# Designing a minibinder against UbiT

The target is UbiT, an accessory factor in ubiquinone biosynthesis, from Burkholderiales.

Target sequence: MNASPYRLPAPVRHVLSRLPGRPGAWLFAAGLNAGLKPHLDDDSRAQLLRKRLRLAVLDAGVTFDVAWNGRSFAAVTSKTAPDVVIGATLYDLGLLATRREDPDTLFFSRRLVMEGDTELGLLIKNTLDAIDR

Starting sequence of the 70-residue binder: ERIFARLSPADRARLRRELARFAREQGLDPEAVAELAERYMQQLAADPRGPFYLPFFLSYFKKRVLRARQ

Computed backbone of the complex, before any changes:
Amino acid sequence: MNASPYRLPAPVRHVLSRLPGRPGAWLFAAGLNAGLKPHLDDDSRAQLLRKRLRLAVLDAGVTFDVAWNGRSFAAVTSKTAPDVVIGATLYDLGLLATRREDPDTLFFSRRLVMEGDTELGLLIKNTLDAIDR
Amino acid sequence: ERIFARLSPADRARLRRELARFAREQGLDPEAVAELAERYMQQLAADPRGPFYLPFFLSYFKKRVLRARQ
Repeated sequence: MNASPYRLPAPVRHVLSRLPGRPGAWLFAAGLNAGLKPHLDDDSRAQLLRKRLRLAVLDAGVTFDVAWNGRSFAAVTSKTAPDVVIGATLYDLGLLATRREDPDTLFFSRRLVMEGDTELGLLIKNTLDAIDR
Repeated sequence: ERIFARLSPADRARLRRELARFAREQGLDPEAVAELAERYMQQLAADPRGPFYLPFFLSYFKKRVLRARQ
């Protein structure tokens, strides 16, 4: 059985899995700070405070953890479970980042996986929906 | 058919209220909107995906209805 058409080739997945997790997490944090942070109101920022979000890049087989430190998303390292896990392929993360697809469509297409803290996950989704306005 | 039954009674009641409110806001027949929503639910998943399903479904469904009216 082959992976979805968005699965990265094995040589690329091998290289990506060898990268240190922190540079990938820094890029993820930078993306959130550029795309999501400007749309967070004060109430949302309070809800995010000291929460840890995990991005699982499904086609690359890697995870990146970030946390809201009160001013920005920052890359973090922890062995404990995060508050919410968001799973998607690199391609679908690109679609979300460029506002070419919404999280609801990806969720029901089984391309976006969300697990953990429901209120935190919905906060993230609702913030992304507001960007598309 | 079974997807709707997998929602809790509270979630089903909330879904009905939210759909009726949406239908009134858009000047649409509430019964037709409810029937369409049930068809969407059956097409989207064999089972609800826990606590994220209903809020994502309402958001998804409303967007689809609004886009179709353009």

The site on UbiT combines a hydrophobic patch (Phe107, Phe108, Met114, Leu122) with charged residues (Asp102, Asp104, Arg110, Lys125, Asp129). The binder meets it with helix 3 and the preceding loop. All structures and binding outcomes here are computational predictions, and none has been measured. Each trial edits the best design so far, called the parent sequence, and is compared with it.

## The patch around target Phe107 and Phe108

Trial 1, Y53F, is strongly disfavored by the calculation. Binder Tyr53, in helix 3, rests against target Phe108, and without its hydroxyl the binder cannot be placed reliably. Phenylalanine keeps the aromatic ring, so this contact does not explain the loss.

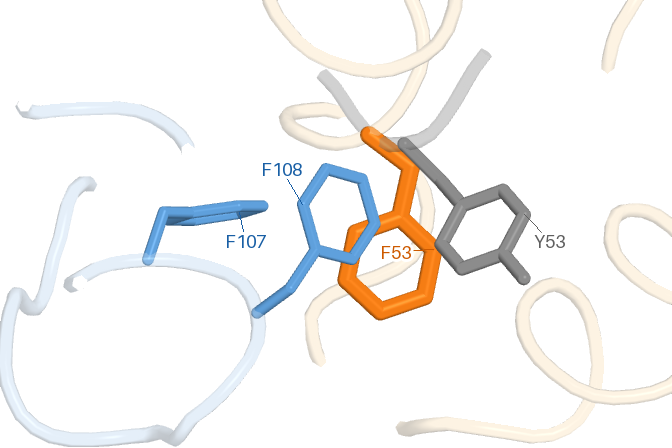
Y53F beside target Phe107 and Phe108, with the old side chain gray, the new one orange and target residues blue. Each close-up shows one of several predicted models, with close polar atoms joined by dashes; the discussion ignores those that don't recur across predictions.

Trial 2, A46V, is predicted to improve binding. Ala46, in the binder's loop, has no stable target contact, whereas valine reaches target Phe107 and Phe108. Its branched hydrocarbon probably covers these rings better. Binder Phe56 also trades target Leu122 for Pro103 and Leu112. A46V enters the parent sequence.

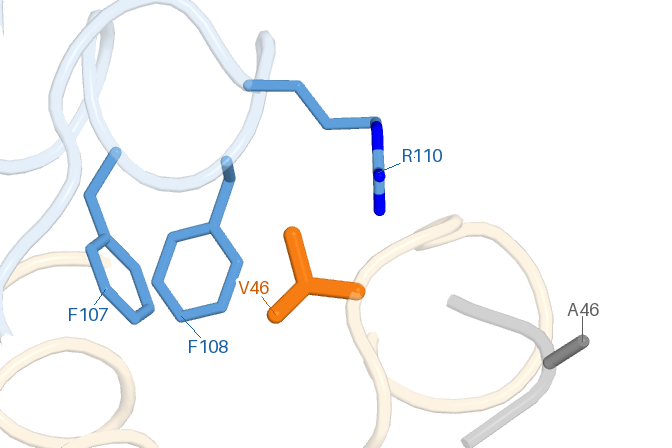
A46V near target Phe107, Phe108 and Arg110, with the old binder laid onto the new pose.

In trial 3, F56L, predicted binding is greatly reduced. Phe56, in binder helix 3, touches a broad area that includes target Phe107, Phe108, Met114 and Lys125. The variant has no dependable bound arrangement, suggesting that this parent sequence relies on the large ring.

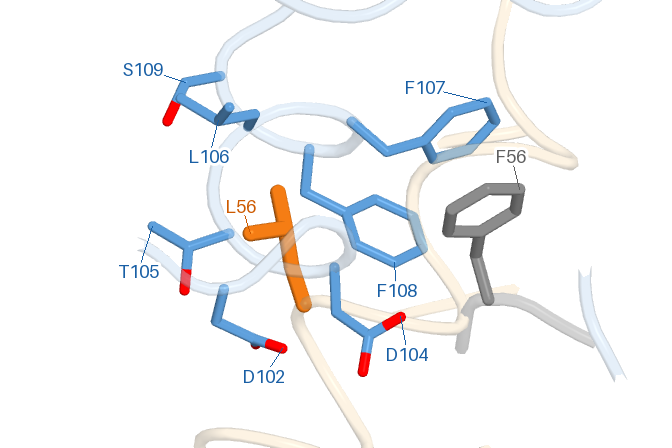
F56L laid onto the earlier pose, near target Asp104, Phe107 and Phe108.

## Helix 3 and its preceding loop

With R69L in trial 4, the modelled interaction gets weaker. Neither side chain, near the end of helix 3, steadily touches the target. Elsewhere, binder Phe52 and Phe56 gain target Leu122, binder Tyr60 gains Thr105, and Phe56 loses Leu112. These shifts offer no clear explanation.

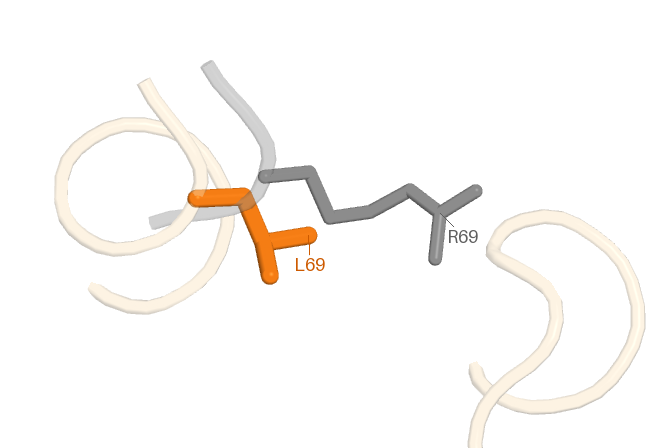
R69L, with no target residue close enough to be drawn.

Trial 5, P51L+P55F+F57A, is expected to reduce affinity sharply. In the parent sequence, Pro51 grazes target Thr118, Pro55 meets Leu122 and Phe57 meets Phe108. The variant's placement is uncertain. Replacing the prolines may loosen the start of helix 3, and alanine removes an aromatic surface, but these effects cannot be separated.

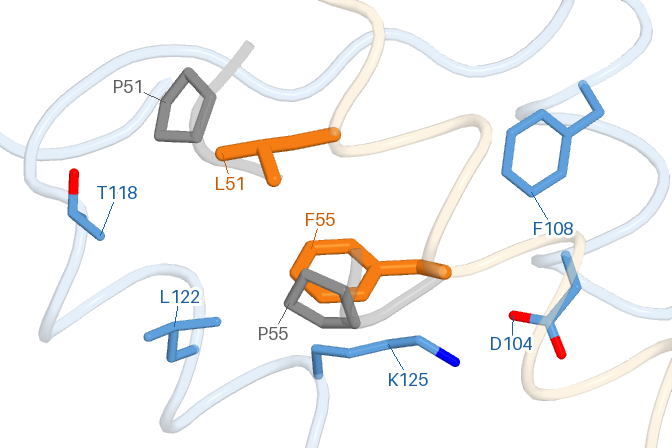
P55F and P51L laid onto the earlier pose, near target Thr118, Leu122 and Lys125.

Trial 6, F52L+F56M+S59D, is predicted to impair binding severely. Before these helix 3 edits, binder Phe52 lies against target Met114, Glu115, Thr118 and Gly121, Phe56 covers the hydrophobic patch, and Ser59 hydrogen-bonds to target Asp104 and Lys125. Afterwards, no convincing complex emerges. The lost rings could be responsible, as could a negative charge beside Asp104.

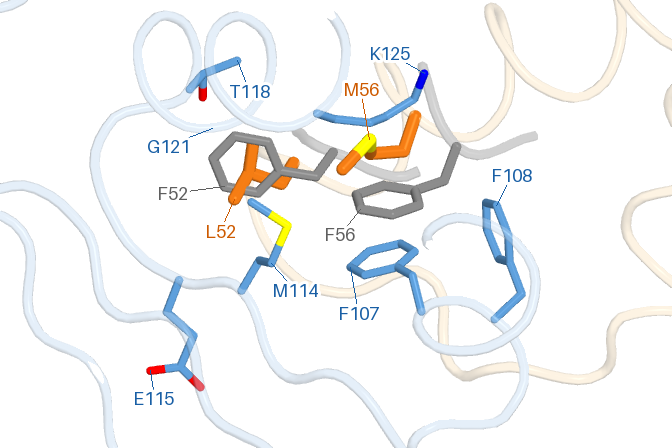
F56M and F52L near target Phe107, Phe108, Met114 and Thr118.

In trial 7, V46T, the modelled interaction gets much weaker. Threonine resembles valine in shape, but puts a hydroxyl where the binder's loop meets target Phe107 and Phe108, and the binder no longer settles into a clear position. Together with trial 2, this suggests that the rings prefer a nonpolar partner here.

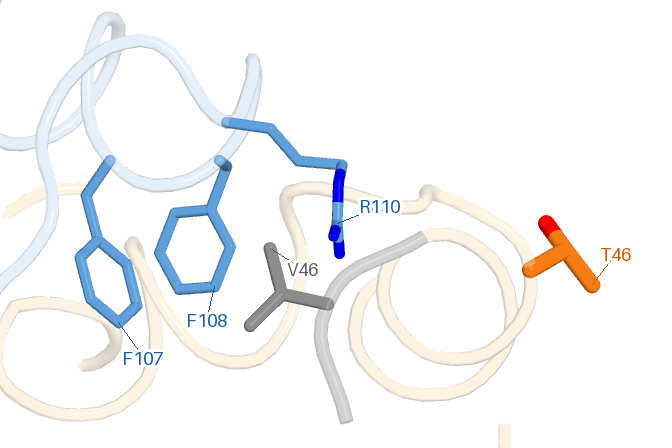
V46T laid onto the earlier pose, beside target Phe107, Phe108 and Arg110.

## The surfaces near target Arg110 and Thr118

Trial 8, A45D+G50D+F52Y, is expected to enhance affinity. In the binder's loop, Ala45 only brushes target Arg110, while Asp45 forms a salt bridge and a backbone hydrogen bond with it. Asp50 lightly touches target Phe107, where Gly50 has no regular partner.

Binder Tyr52 keeps the contacts of phenylalanine, adds target Phe107 and Leu122, and hydrogen-bonds to the backbone of target Asp117. Binder Lys63 loses its salt bridge to target Asp102. The new polar pairings plausibly help, although this trial isolates no single edit. All three join the parent sequence.

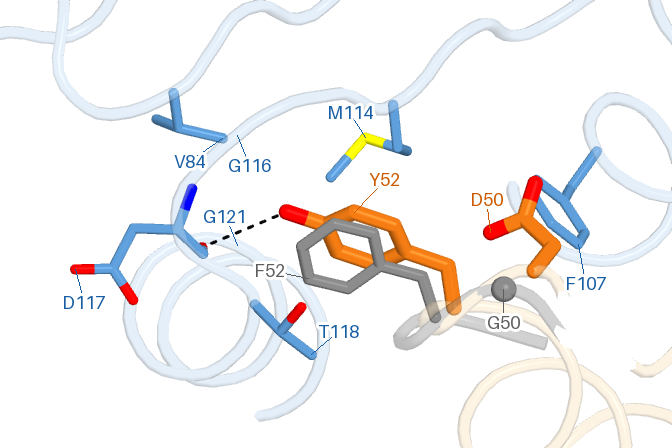
F52Y and G50D near target Phe107, Met114, Asp117 and Thr118.

Trial 9, P51T, is disfavored by the calculation. Pro51, in the binder's loop, leans on target Thr118, and threonine hydrogen-bonds to it instead. A hydrogen bond must compete with water, and this one may not repay the loss of proline's packing and rigidity.

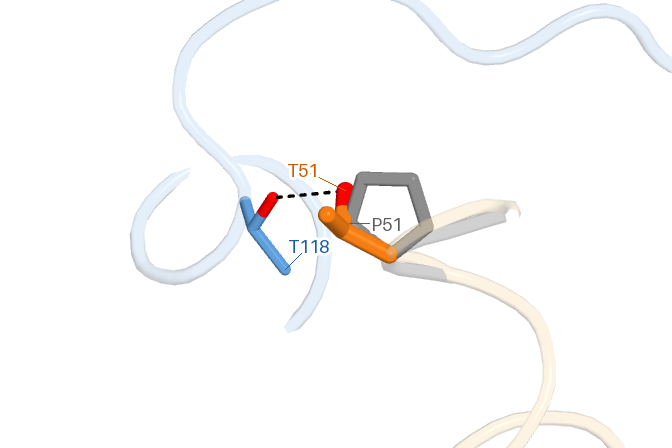
P51T beside target Thr118.

## The charged region around target Asp102 and Asp104

In trial 10, R67K, predicted binding is essentially unchanged. Arg67, in binder helix 3, only just reaches target Asp102, and lysine makes no lasting contact. The salt bridge from binder Asp45 to target Arg110 also disappears, suggesting that neither interaction contributes much. The parent sequence keeps Arg67.

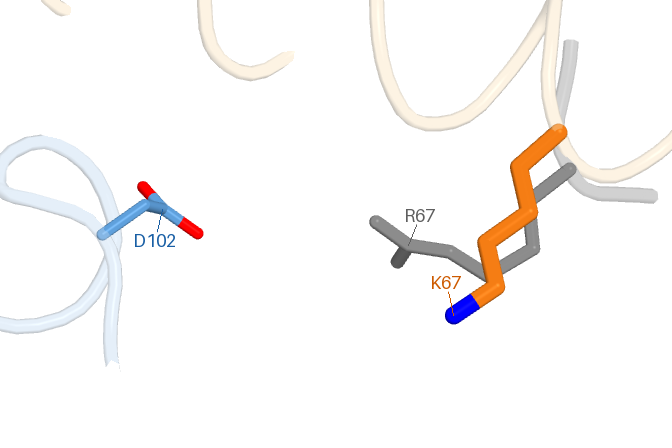
R67K beside target Asp102.

Trial 11, S59Y, is predicted to impair binding greatly. The small Ser59 of binder helix 3 hydrogen-bonds to target Asp104 and Lys125, whereas the tyrosine variant cannot be positioned with confidence. Tyrosine also has a hydroxyl, but its bulky ring probably holds that group too far out.

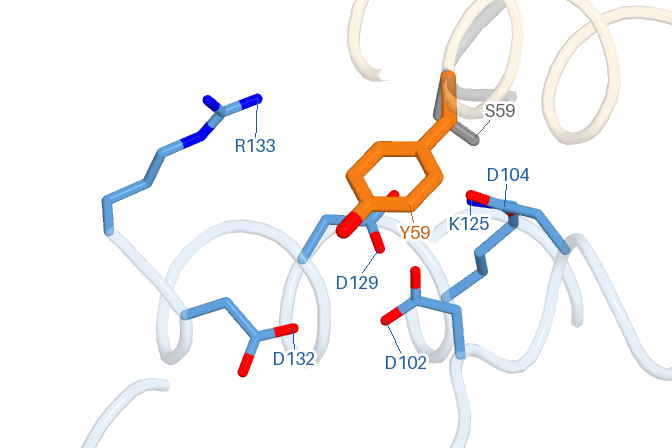
S59Y laid onto the earlier pose, near target Asp104, Lys125 and Asp129.

With S59L in trial 12, the modelled interaction gets far weaker. Leucine lies against target Lys125 but cannot make serine's side-chain hydrogen bonds. Binder Lys63 regains its salt bridge to target Asp102, while binder Asp45 loses its bridge to Arg110. The substitutions at position 59 together point to a small, neutral, polar side chain.

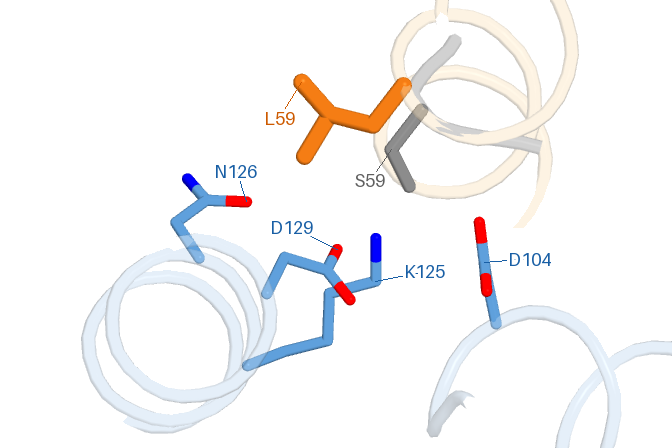
S59L near target Asp104, Lys125, Asn126 and Asp129.

## The hydrophobic patch and its borders

Trial 13, L44G, is expected to reduce affinity. Leu44, in the binder's loop, touches target Phe108, a contact glycine lacks. Binder Arg64 also loses a hydrogen bond to target Thr105. Binder Asp45 gains packing against target Arg110 and Lys63 a salt bridge to Asp102, apparently too little to offset the lost contacts and a possibly more mobile loop.

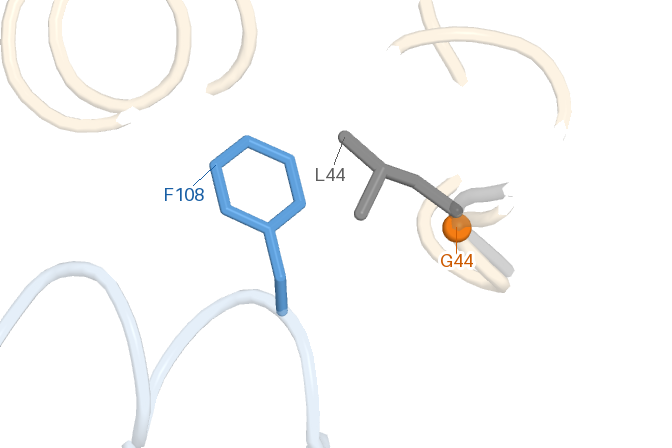
L44G beside target Phe108.

Trial 14, F56L, is favored by the calculation. Binder Leu56 keeps target Phe107, Phe108 and Lys125, giving up Pro103, Asp104, Leu112 and Met114. Binder Lys63 recovers its salt bridge to target Asp102, and Asp45 exchanges its bridge to target Arg110 for packing. F56L enters the parent sequence.

The same edit is strongly disfavored in trial 3, and the two backgrounds differ only by A45D+G50D+F52Y. Perhaps those edits anchor the binder well enough for a smaller side chain to settle in. An edit's value can depend on its neighbors, and a wider footprint is not always better.

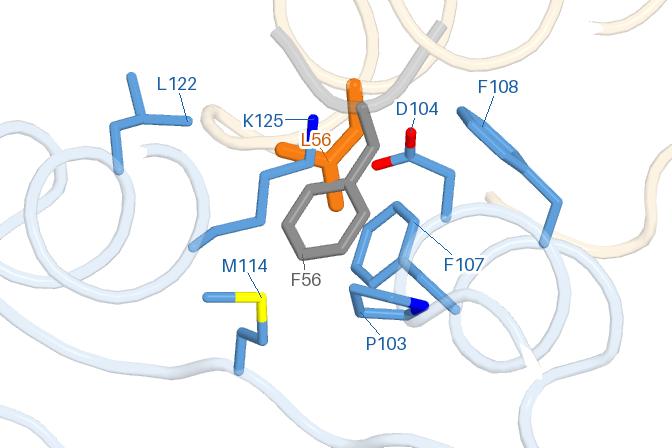
F56L near target Phe107, Phe108, Met114 and Lys125.

In trial 15, L15M+Y52F+Y53F, predicted binding is sharply reduced. Position 15, in binder helix 1, has no consistent target contact with either side chain. Both rings keep their packing partners, but position 52 loses its hydrogen bond to the backbone of target Asp117. Binder Asp45 regains its salt bridge to target Arg110 and Leu56 reaches Leu122, without making up the difference.

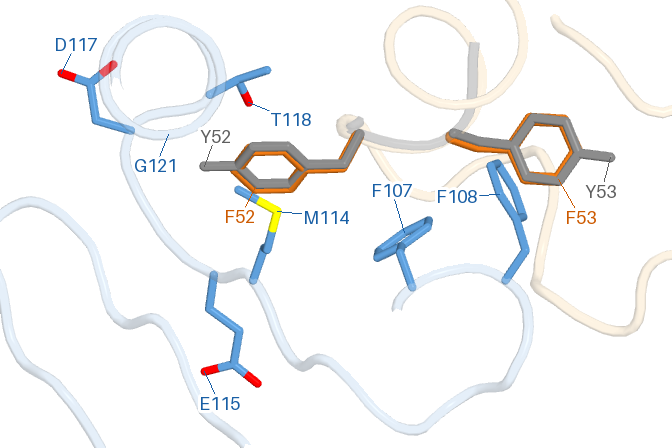
Y52F and Y53F near target Phe107, Phe108 and Asp117.

Trial 16, M41L+Y52F+Y53F, is heavily disfavored by the calculation. Neither methionine nor leucine at position 41, in binder helix 2, steadily engages the target. The rings again keep their packing while the bond to target Asp117 is lost, and binder Asp45 stops resting on Arg110. The missing hydroxyls, shared with trial 15, are the likely cause. Y52F cannot take all the blame, since Y53F alone is damaging in trial 1.

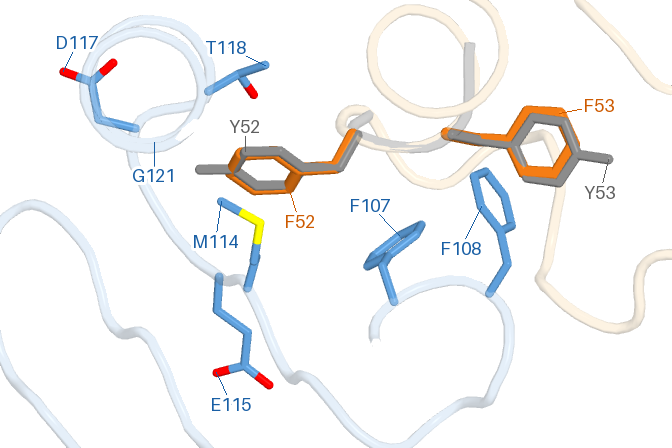
Y52F and Y53F near target Phe108, Met114, Asp117 and Thr118.

Trial 17, L44T+L56Q+K63R, is expected to reduce affinity greatly. Binder Thr44 still touches target Phe108, and Gln56 keeps leucine's partners while adding target Leu122. Arg63, in helix 3, preserves the salt bridges to target Asp102, Asp104 and Asp129. Since the contacts survive, the cost may lie in burying polar groups against aromatic rings, though no edit is isolated.

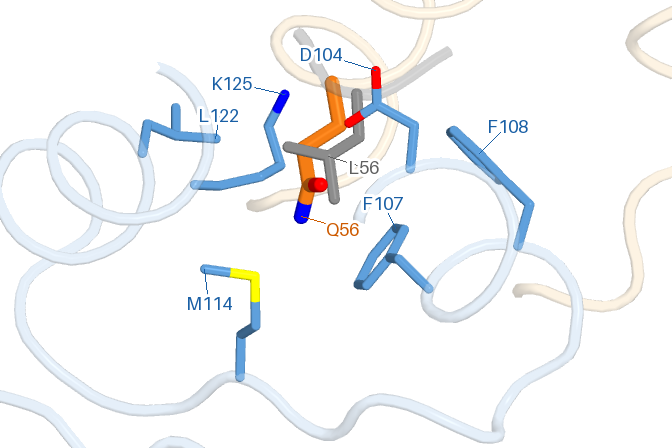
L56Q near target Phe107, Phe108, Leu122 and Lys125.

In trial 18, V46Y+Y52T+L56E, the modelled interaction gets much weaker. All three original binder residues touch target Phe107, and the variant has no trustworthy bound position. Tyrosine may crowd position 46, threonine removes the ring at 52, and glutamate brings a charge to the hydrophobic patch. Any of these could contribute.

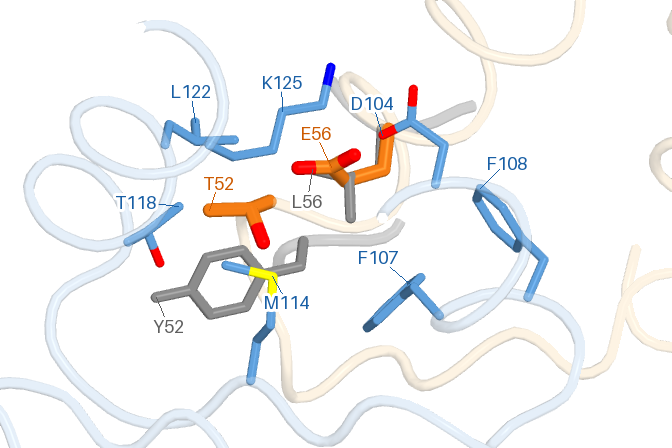
Y52T and L56E laid onto the earlier pose, near target Phe107, Phe108 and Met114.

## What UbiT wants from a binder

The best design comes from trial 14 and carries A45D+A46V+G50D+F52Y+F56L. Its predicted binding is greatly improved over the start, and its interface is modelled with confidence.

Final sequence: ERIFARLSPADRARLRRELARFAREQGLDPEAVAELAERYMQQLDVDPRDPYYLPLFLSYFKKRVLRARQ

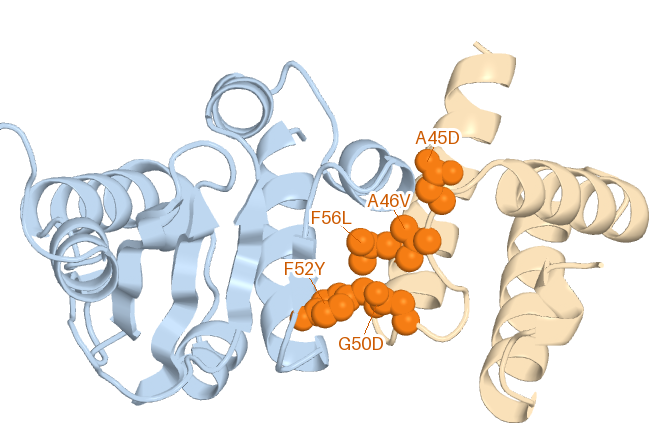
The final complex, with the target pale blue, the binder pale orange and side chains that differ from the start as orange spheres.

The predictions favor a largely nonpolar cover for target Phe107 and Phe108, supplied by binder Leu44, Val46, Tyr53, Leu56, Phe57 and Tyr60. Position 46 suits a compact hydrophobic side chain, and leucine is preferred to phenylalanine at 56 only in the background containing A45D+G50D+F52Y. Tyrosines are favored at 52 and 53, with Tyr52 reaching the backbone of target Asp117.

Around this core, the favored design keeps Pro51 and Pro55 against target Thr118 and Leu122, a small hydrogen-bonding Ser59 beside target Asp104 and Lys125, and a positive Lys63 facing the target's aspartates. The calculations argue against polar or charged replacements at 46 and 56, bulk at 59, glycine at 44, replacing Pro51, and stripping the hydroxyls from the Tyr52 and Tyr53 pair.